Substitutions in an antibody Fv against a PadR regulator

The target was a Bacillota protein containing the N-terminal domain of a PadR transcription regulator. Its site spanned helical surfaces and neighbouring strands joined by a loop, mixing charged and hydrophobic side chains.

Target sequence: MPKKQLDTLTEPMYYTLIALMTPKCGIEITEFVRDLTQGRVRLVPGTLYAILSKFESEALIDEVMLEGRKRIYQITEKGKVMLMEEHQRLETMLKEGEIGLKMQKGDSL

Starting Fv: VH: QVQLVQSGAEVKKPGSSVKVSCKASGGTIYKYFIHWVRQAPGQGLEWMGEIYLRFDKIDYNQRFKGRVTITADESTSTAYMELSSLRSEDTAVYYCARELGGSDGGIPDIWGQGTLVTVSS VL: DIVMTQTPLSLSVTPGQPASISCRSSQSLTESDSSSYLHWYLQKPGQSPQLLIYEASYRFSGVPDRFSGSGSGTDFTLKISRVEAEDVGVYYCMQDDDSPITFGQGTKLEIK

Predicted structure:
């Protein structure tokens, strides 16, 4: 029996999947995520390789060609669905969190 | 957990050919670079070529041009290297290796045990 | 072909002491994103090569932290902070920046 597939995305996974909305190699993914997050999220080679391997095994991305020896990946329809669901989950958590953050006691002021 | 198991040692006469096999167990060869590297006795490592089966891409070291044929069979998860017109200086241990997944350019990280090919009269 | 030149070719080290191996390439192995396509392997006696360091400075899984790599451009260094008996073997640098893939000549590390 296969193990349960991914339920949620780590922050590096989330941004890697976003980067792959268009075809990219590993170098381009790293550059895209760095630029998008202004350096906050940094993909080191080992982390990126593990993420790409997991995503391909889960059919969230496909390798679409080689450019020289560089692998070019792109998100699949299944990957887009997971990305949209994760985005909605984060939006829901943001809204719920705003409620909690506004529940302040006066003893901190 | 992936292992590469190579065919056994061979003794060959000059002018003949040898075909070495490399079977992946616990994994696939289809979407990974498979490299062939040889090492003559007491010498360093020499890259012979690579295959990326998913897109049928094969690249040979030009030093071996015309003598090396690299093939693979996805159904058996087995890669092959055939070296023709053997000479005594082709006596070496021949390694196959599979690269790390996901990397640009792919480098050998899983190595077979090596196959000694001895070319002698 | 990119020529990889290692120095020294042989190194004899007292256990617990540091070791340093240099690798020089005939052209830059560092790309515009600062990635370096230079890797280090150890071949222990009677064994297949094993990956130690990839992309100049990243330790492969299971490699002890006494191994470190550095450098860019054409000059790269492998360091062992405290040599142990299990570190005996031949160290190779390798580039995959351009075809064909090429190795350095090897550096034999011995314990004295």
């Amino acid at each position: 029996m296969p193990k349960k597939q991914l339920d949620t995305l780590t922050e590096p996974m989330y941004y890697t999947l976003i980067a792959l909305m268009t075809p990219k190699c590993g170098i381009e993914i790293t550059e895209f995520v760095r630029d998008l997050t202004q350096g906050r999220v940094r993909l080191v080679p080992g982390t990126l390789y593990a993420i790409l391997s997991k995503f391909e095994s889960e059919a969230l991305i496909d390798e679409v060609m080689l450019e020289g020896r560089k692998r070019i990946y792109q998100i699949t329809e299944k990957g887009k669905v997971m990305l949209m669901e994760e985005h909605q989950r984060l939006e829901t958590m943001l809204k719920e969190g705003e409620i909690g953050l506004k529940m302040q006691k006066g003893d901190s002021l | 957990q992936v292992q590469l198991v190579q065919s056994g040692a061979e003794v060959k006469k000059p002018g003949s050919s040898v075909k070495v096999s490399c079977k992946a167990s616990g994994g696939t060869i289809y979407k990974y670079f498979i490299h062939w590297v040889r090492q003559a006795p007491g010498q360093g490592l020499e890259w012979m070529g690579e295959i990326y089966l998913r897109f049928d891409k094969i690249d040979y070291n030009q030093r071996f041009k015309g003598r090396v044929t690299i093939t693979a069979d996805e159904s058996t998860s087995t890669a092959y290297m055939e070296l023709s017109s053997l000479r005594s200086e082709d006596t070496a241990v021949y390694y196959c290796a599979r690269e790390l997944g996901g990397s640009d350019g792919g480098i050998p990280d899983i190595w077979g045990q090596g196959t000694l090919v001895t070319v002698s009269s | 072909d990119i020529v990889m030149t290692q120095t020294p070719l042989s190194l004899s080290v007292t256990p617990g002491q540091p070791a340093s191996i240099s690798c020089r390439s005939s052209q830059s192995l560092t790309e515009s994103d600062s990635s370096s396509y230079l890797h280090w392997y150890l071949q222990k006696p009677g064994q297949s090569p094993q990956l130690l360091i990839y992309e100049a400075s990243y330790r492969f899984s299971g490699v002890p932290d006494r191994f470190s790599g550095s450098g860019s451009g054409t000059d790269f260094t492998l360091k062992i902070s405290r040599v142990e008996a299990e570190d005996v073997g031949v160290y190779y640098c390798m580039q995959d920046d351009d075809s064909p893939i090429t190795f350095g000549q090897g550096t034999k590390l011995e314990i004295k």

All structures and effects were computed predictions, unconfirmed by experiment. Numbering ran sequentially along each chain, not by an antibody scheme. Binder residues are marked VH or VL, and unmarked residues belong to the target. The baseline was the best design at the time of each round.

Round 1 made VH Arg54→Lys in CDR-H2, where the arginine formed salt bridges with Glu56 and Glu63. Affinity was expected to stay about the same, and the baseline stood. Lysine traded both bridges for a hydrogen bond to the Glu63 backbone, suggesting that either basic residue suited this acidic patch.

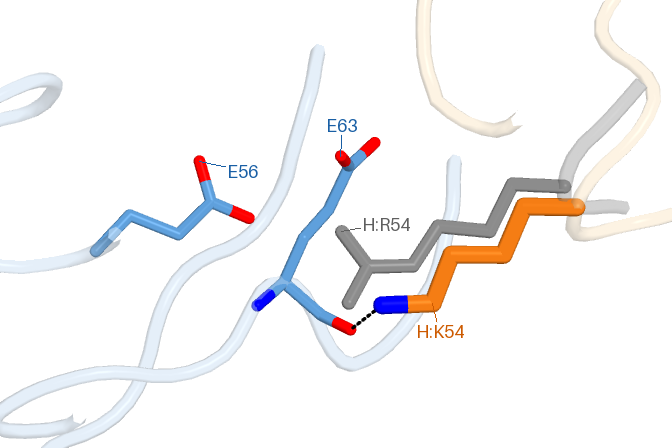
VH Arg54→Lys beside Glu56 and Glu63, with the old side chain gray, the new one orange and target residues blue. Dashes in these pictures mark polar contacts in a single prediction; the text follows the consensus of the predictions, so the two can differ.

Round 2 introduced VL Ser32→Gly in CDR-L1, at a serine with no lasting target contact. The substitution was expected to enhance affinity and entered the baseline. Glycine made no steady contact either, but VL Glu31 gained a salt bridge to Lys70, and VL Asp33 left Ile27 and paired with Arg34. A more flexible backbone probably let these acidic neighbours reach their partners.

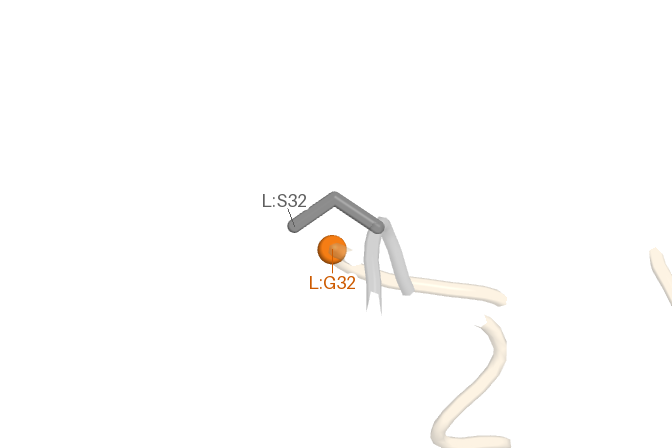
VL Ser32→Gly, with no target residue near enough to draw.

Round 3 tested VL Tyr37→Asp, at a CDR-L1 tyrosine that only grazed Ile27 and Lys70. Predicted affinity was essentially unchanged, so tyrosine stayed. Aspartate found no stable partner, and the ring's glancing contacts had apparently contributed little.

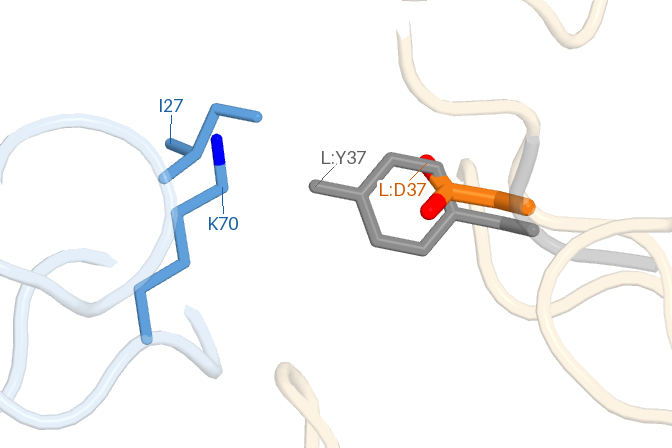
VL Tyr37→Asp with Ile27 and Lys70.

In round 4, VH Phe33→Gln replaced a CDR-H1 ring resting against Leu66 and Arg69. This was expected to reduce affinity and was set aside. Glutamine merely brushed those residues and Arg71, while VH Tyr52 lost its packing against Arg71. A flexible polar side chain seemed a poor replacement for the broad aromatic face.

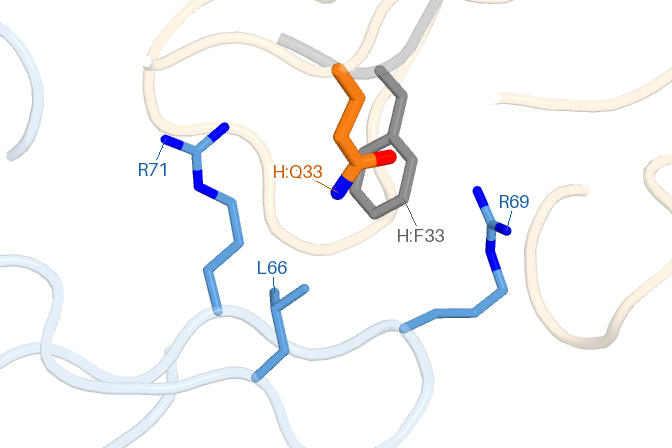
VH Phe33→Gln with Leu66, Arg69 and Arg71.

Round 5 made VH Tyr52→Arg in CDR-H2. The tyrosine hydrogen-bonded to Glu63 and Arg71 and lay against both, as well as Leu66. A large reduction in affinity was expected, and the baseline held. The complex could not be modelled with confidence, so the new contacts were unknown. Losing the ring while placing a positive charge near Arg71 was a plausible cause.

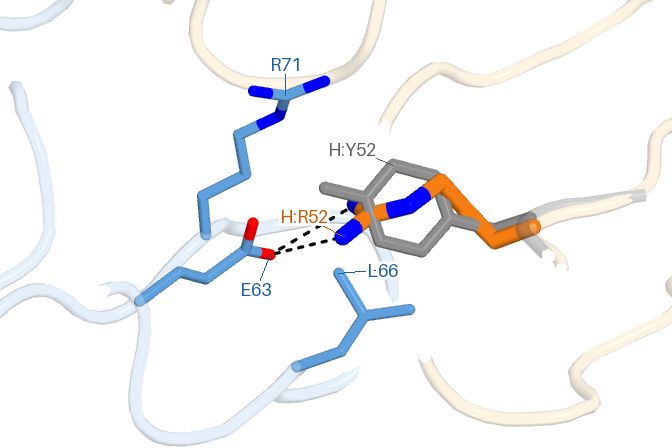
VH Tyr52→Arg with Glu63, Leu66 and Arg71.

Round 6 tried VH Tyr52→Glu at the same junction of Glu63, Leu66 and Arg71. Expected to reduce affinity, it was dropped. Glutamate still touched Leu66 and formed a salt bridge with Arg71, but the Glu63 contacts disappeared, as did the bridge from VL Asp96 to Arg69. Matching one charge apparently could not replace a residue that engaged both.

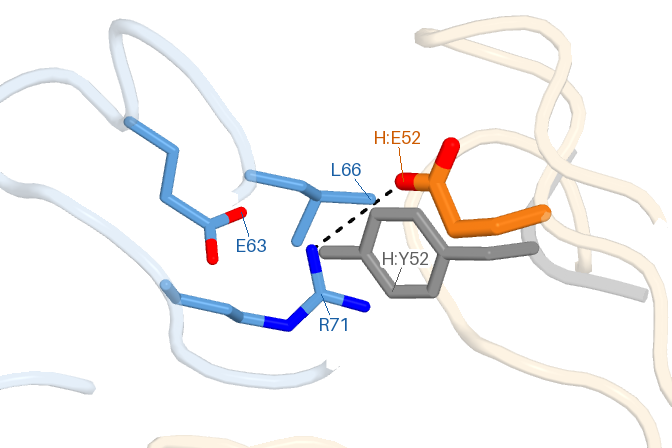
VH Tyr52→Glu with Glu63, Leu66 and Arg71.

Round 7 brought VH Gly102→His to CDR-H3, where glycine had only faint contact with Tyr49, Arg71 and Tyr73. The change was expected to enhance affinity and was carried forward. Histidine settled against Tyr49 and made a backbone hydrogen bond to Arg71. Filling this space probably outweighed the loss of the salt bridge between VL Asp96 and Arg69.

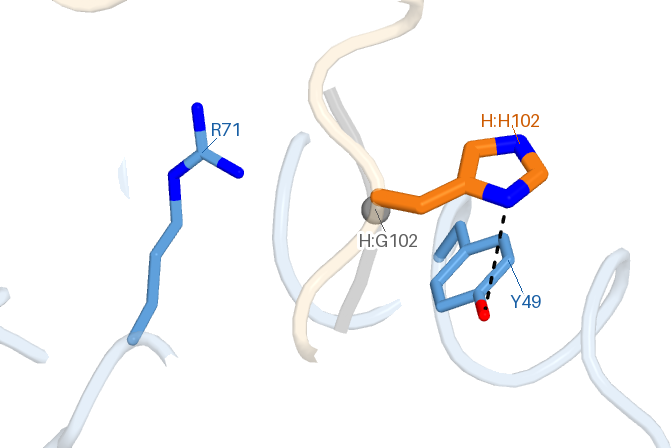
VH Gly102→His with Tyr49 and Arg71.

Round 8 made VL Gly32→Val, at a glycine that by then lightly touched Ile27 and Glu31 of the target. Valine was expected to reduce affinity, so glycine remained. The new residue held no steady contact, and VL Glu31 lost its bridge to Lys70. As with serine, a side chain here seemed to hinder the loop shape that allowed this pairing.

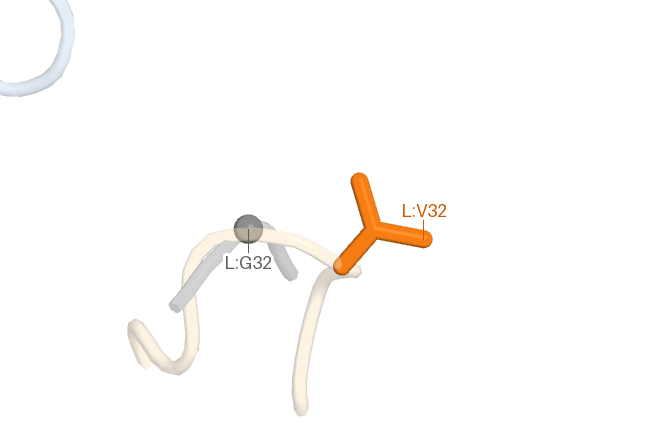
VL Gly32→Val, with the old binder overlaid on the new pose and no target residue near enough to draw.

In round 9, VH Asp104→Trp replaced a CDR-H3 aspartate that hydrogen-bonded to the backbone of Gly26 and Ile27 and pressed against both and Lys70. Reduced affinity was expected, and the substitution was not kept. Tryptophan covered Gly26, Ile27, Pro45 and Leu48 but lacked those hydrogen bonds. The exposed backbone likely suited a small carboxylate better than hydrophobic bulk.

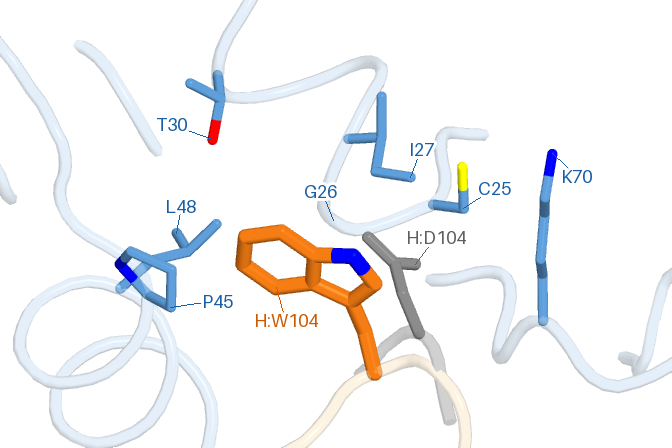
VH Asp104→Trp with nearby residues including Gly26, Ile27, Pro45, Leu48 and Lys70.

Round 10 tested VH Lys57→Trp in CDR-H2. Lysine lay along Leu66 and hydrogen-bonded to the Gly68 backbone. The substitution was expected to reduce affinity, leaving the baseline in place. Tryptophan touched both residues without the hydrogen bond, and VL Ile101 came away from Arg69. These losses may have outweighed new polar contacts elsewhere with Glu56 and Tyr49.

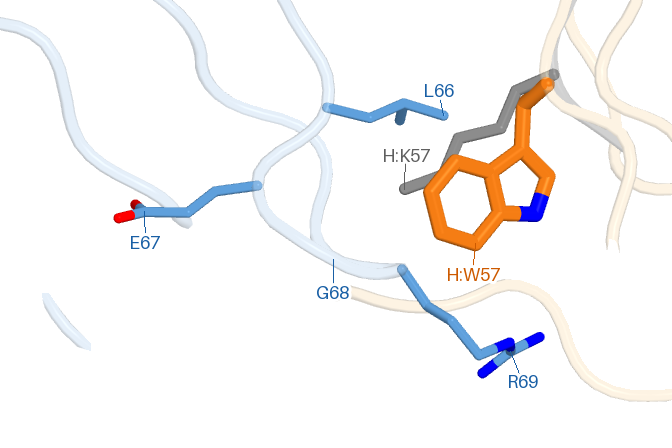
VH Lys57→Trp with Leu66, Glu67, Gly68 and Arg69.

Round 11 introduced VH Lys31→Gly in CDR-H1, where the lysine's backbone hydrogen-bonded to Arg71. Lysine was retained, as glycine was expected to reduce affinity. The backbone bond survived and other residues gained contacts with Arg69 and Arg71, so the contacts did not explain the result.

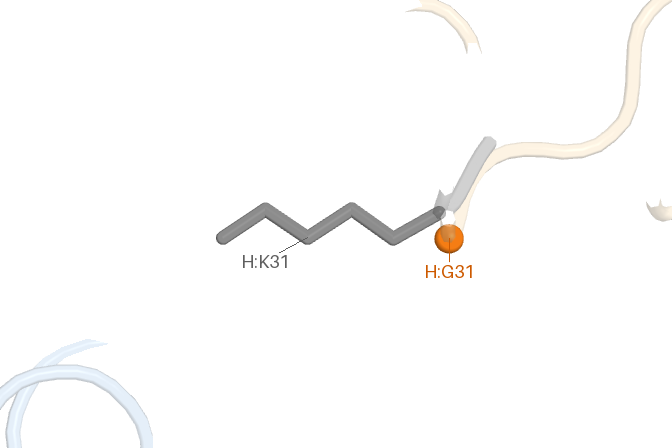
VH Lys31→Gly, with no target residue within drawing range.

Round 12 made VH Phe55→Leu, at a CDR-H2 ring lying across Glu63, Val64, Met65 and Leu66. The expected effect was reduced affinity, and phenylalanine stayed. Leucine reached only Met65 and Leu66, suggesting that covering this strand took breadth as well as hydrophobicity.

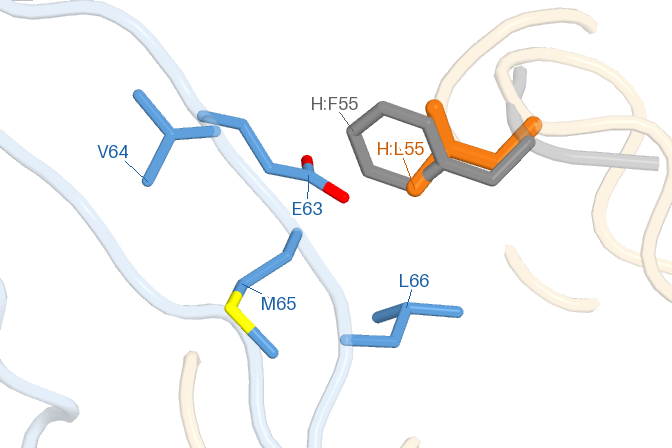
VH Phe55→Leu with Glu63, Val64, Met65 and Leu66.

Round 13 repeated VH Phe33→Gln on the newer baseline, where the ring still rested on Leu66 and Arg69. It was again expected to reduce affinity and was discarded. Glutamine only skimmed Arg69, and, as in round 4, VH Arg54 came close to the like-charged Arg71. New contacts between VH His102 and Glu56 apparently did not offset the lost packing.

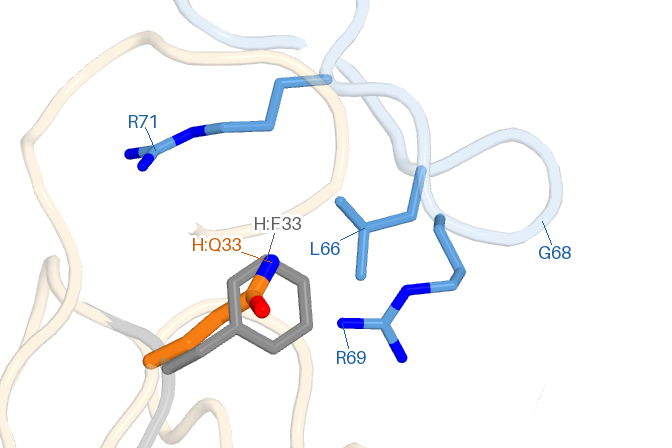
VH Phe33→Gln with Leu66, Gly68, Arg69 and Arg71.

In round 14, VH Tyr52→Phe removed the hydroxyl from the tyrosine that bonded to Glu63 and Arg71. This was expected to reduce affinity, and the baseline was unchanged. The ring still met Leu66 and Arg71, but the hydrogen bonds vanished and VH Arg54 lost its bridge to Glu56. Together with the arginine and glutamate variants, this implied that both ring and hydroxyl mattered.

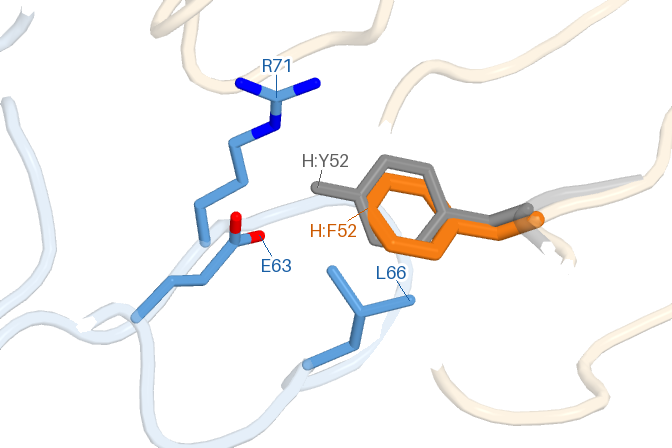
VH Tyr52→Phe with Glu63, Leu66 and Arg71.

Round 15 made VH Glu99→Asp, shortening a CDR-H3 side chain that formed a salt bridge with Arg71. The shorter acid was expected to enhance affinity and joined the baseline. The bridge persisted, while Arg71 gained packing from VH Phe33 and a backbone hydrogen bond from VH Ser103. VH Lys31 also paired with Glu56. Holding the same charge on a shorter tether may have let the surrounding loops fit more closely.

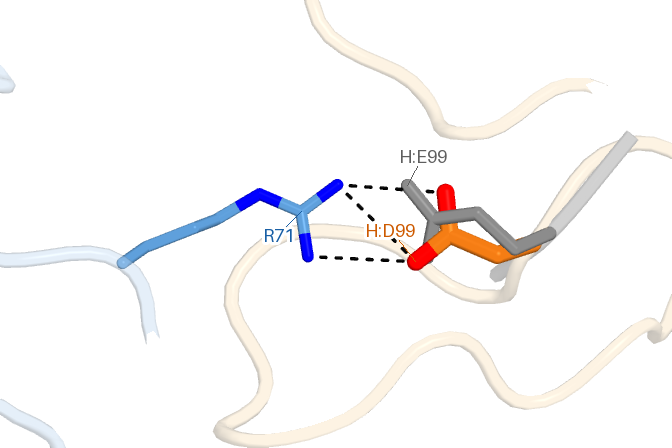
VH Glu99→Asp with Arg71.

The best design combined VL Ser32→Gly, VH Gly102→His and VH Glu99→Asp, which together were expected to enhance affinity greatly over the start. Its interface was predicted with confidence.

Final Fv: VH: QVQLVQSGAEVKKPGSSVKVSCKASGGTIYKYFIHWVRQAPGQGLEWMGEIYLRFDKIDYNQRFKGRVTITADESTSTAYMELSSLRSEDTAVYYCARDLGHSDGGIPDIWGQGTLVTVSS VL: DIVMTQTPLSLSVTPGQPASISCRSSQSLTEGDSSSYLHWYLQKPGQSPQLLIYEASYRFSGVPDRFSGSGSGTDFTLKISRVEAEDVGVYYCMQDDDSPITFGQGTKLEIK

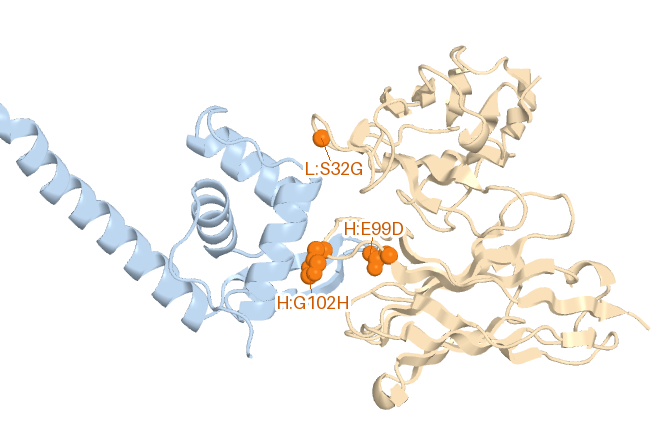
The whole final complex, with the target pale blue, the binder pale orange and side chains differing from the start as orange spheres.

Overall, the predictions favored aromatic cover around Leu66: phenylalanine at VH 33 and VH 55, and tyrosine at VH 52 to link Glu63 and Arg71. They favored short acids at VH 99, facing Arg71, and VH 104, facing the backbone of Gly26 and Ile27, along with histidine at VH 102 against Tyr49. Glycine was preferred at VL 32, probably freeing its acidic neighbours to reach Lys70 and Arg34, and lysine at VH 31 and VH 57. VH 54 tolerated lysine and VL 37 tolerated aspartate. The predictions disfavored trading backbone hydrogen bonds for tryptophan bulk, removing the central rings or the tyrosine hydroxyl, and above all placing arginine at VH 52, beside Arg71.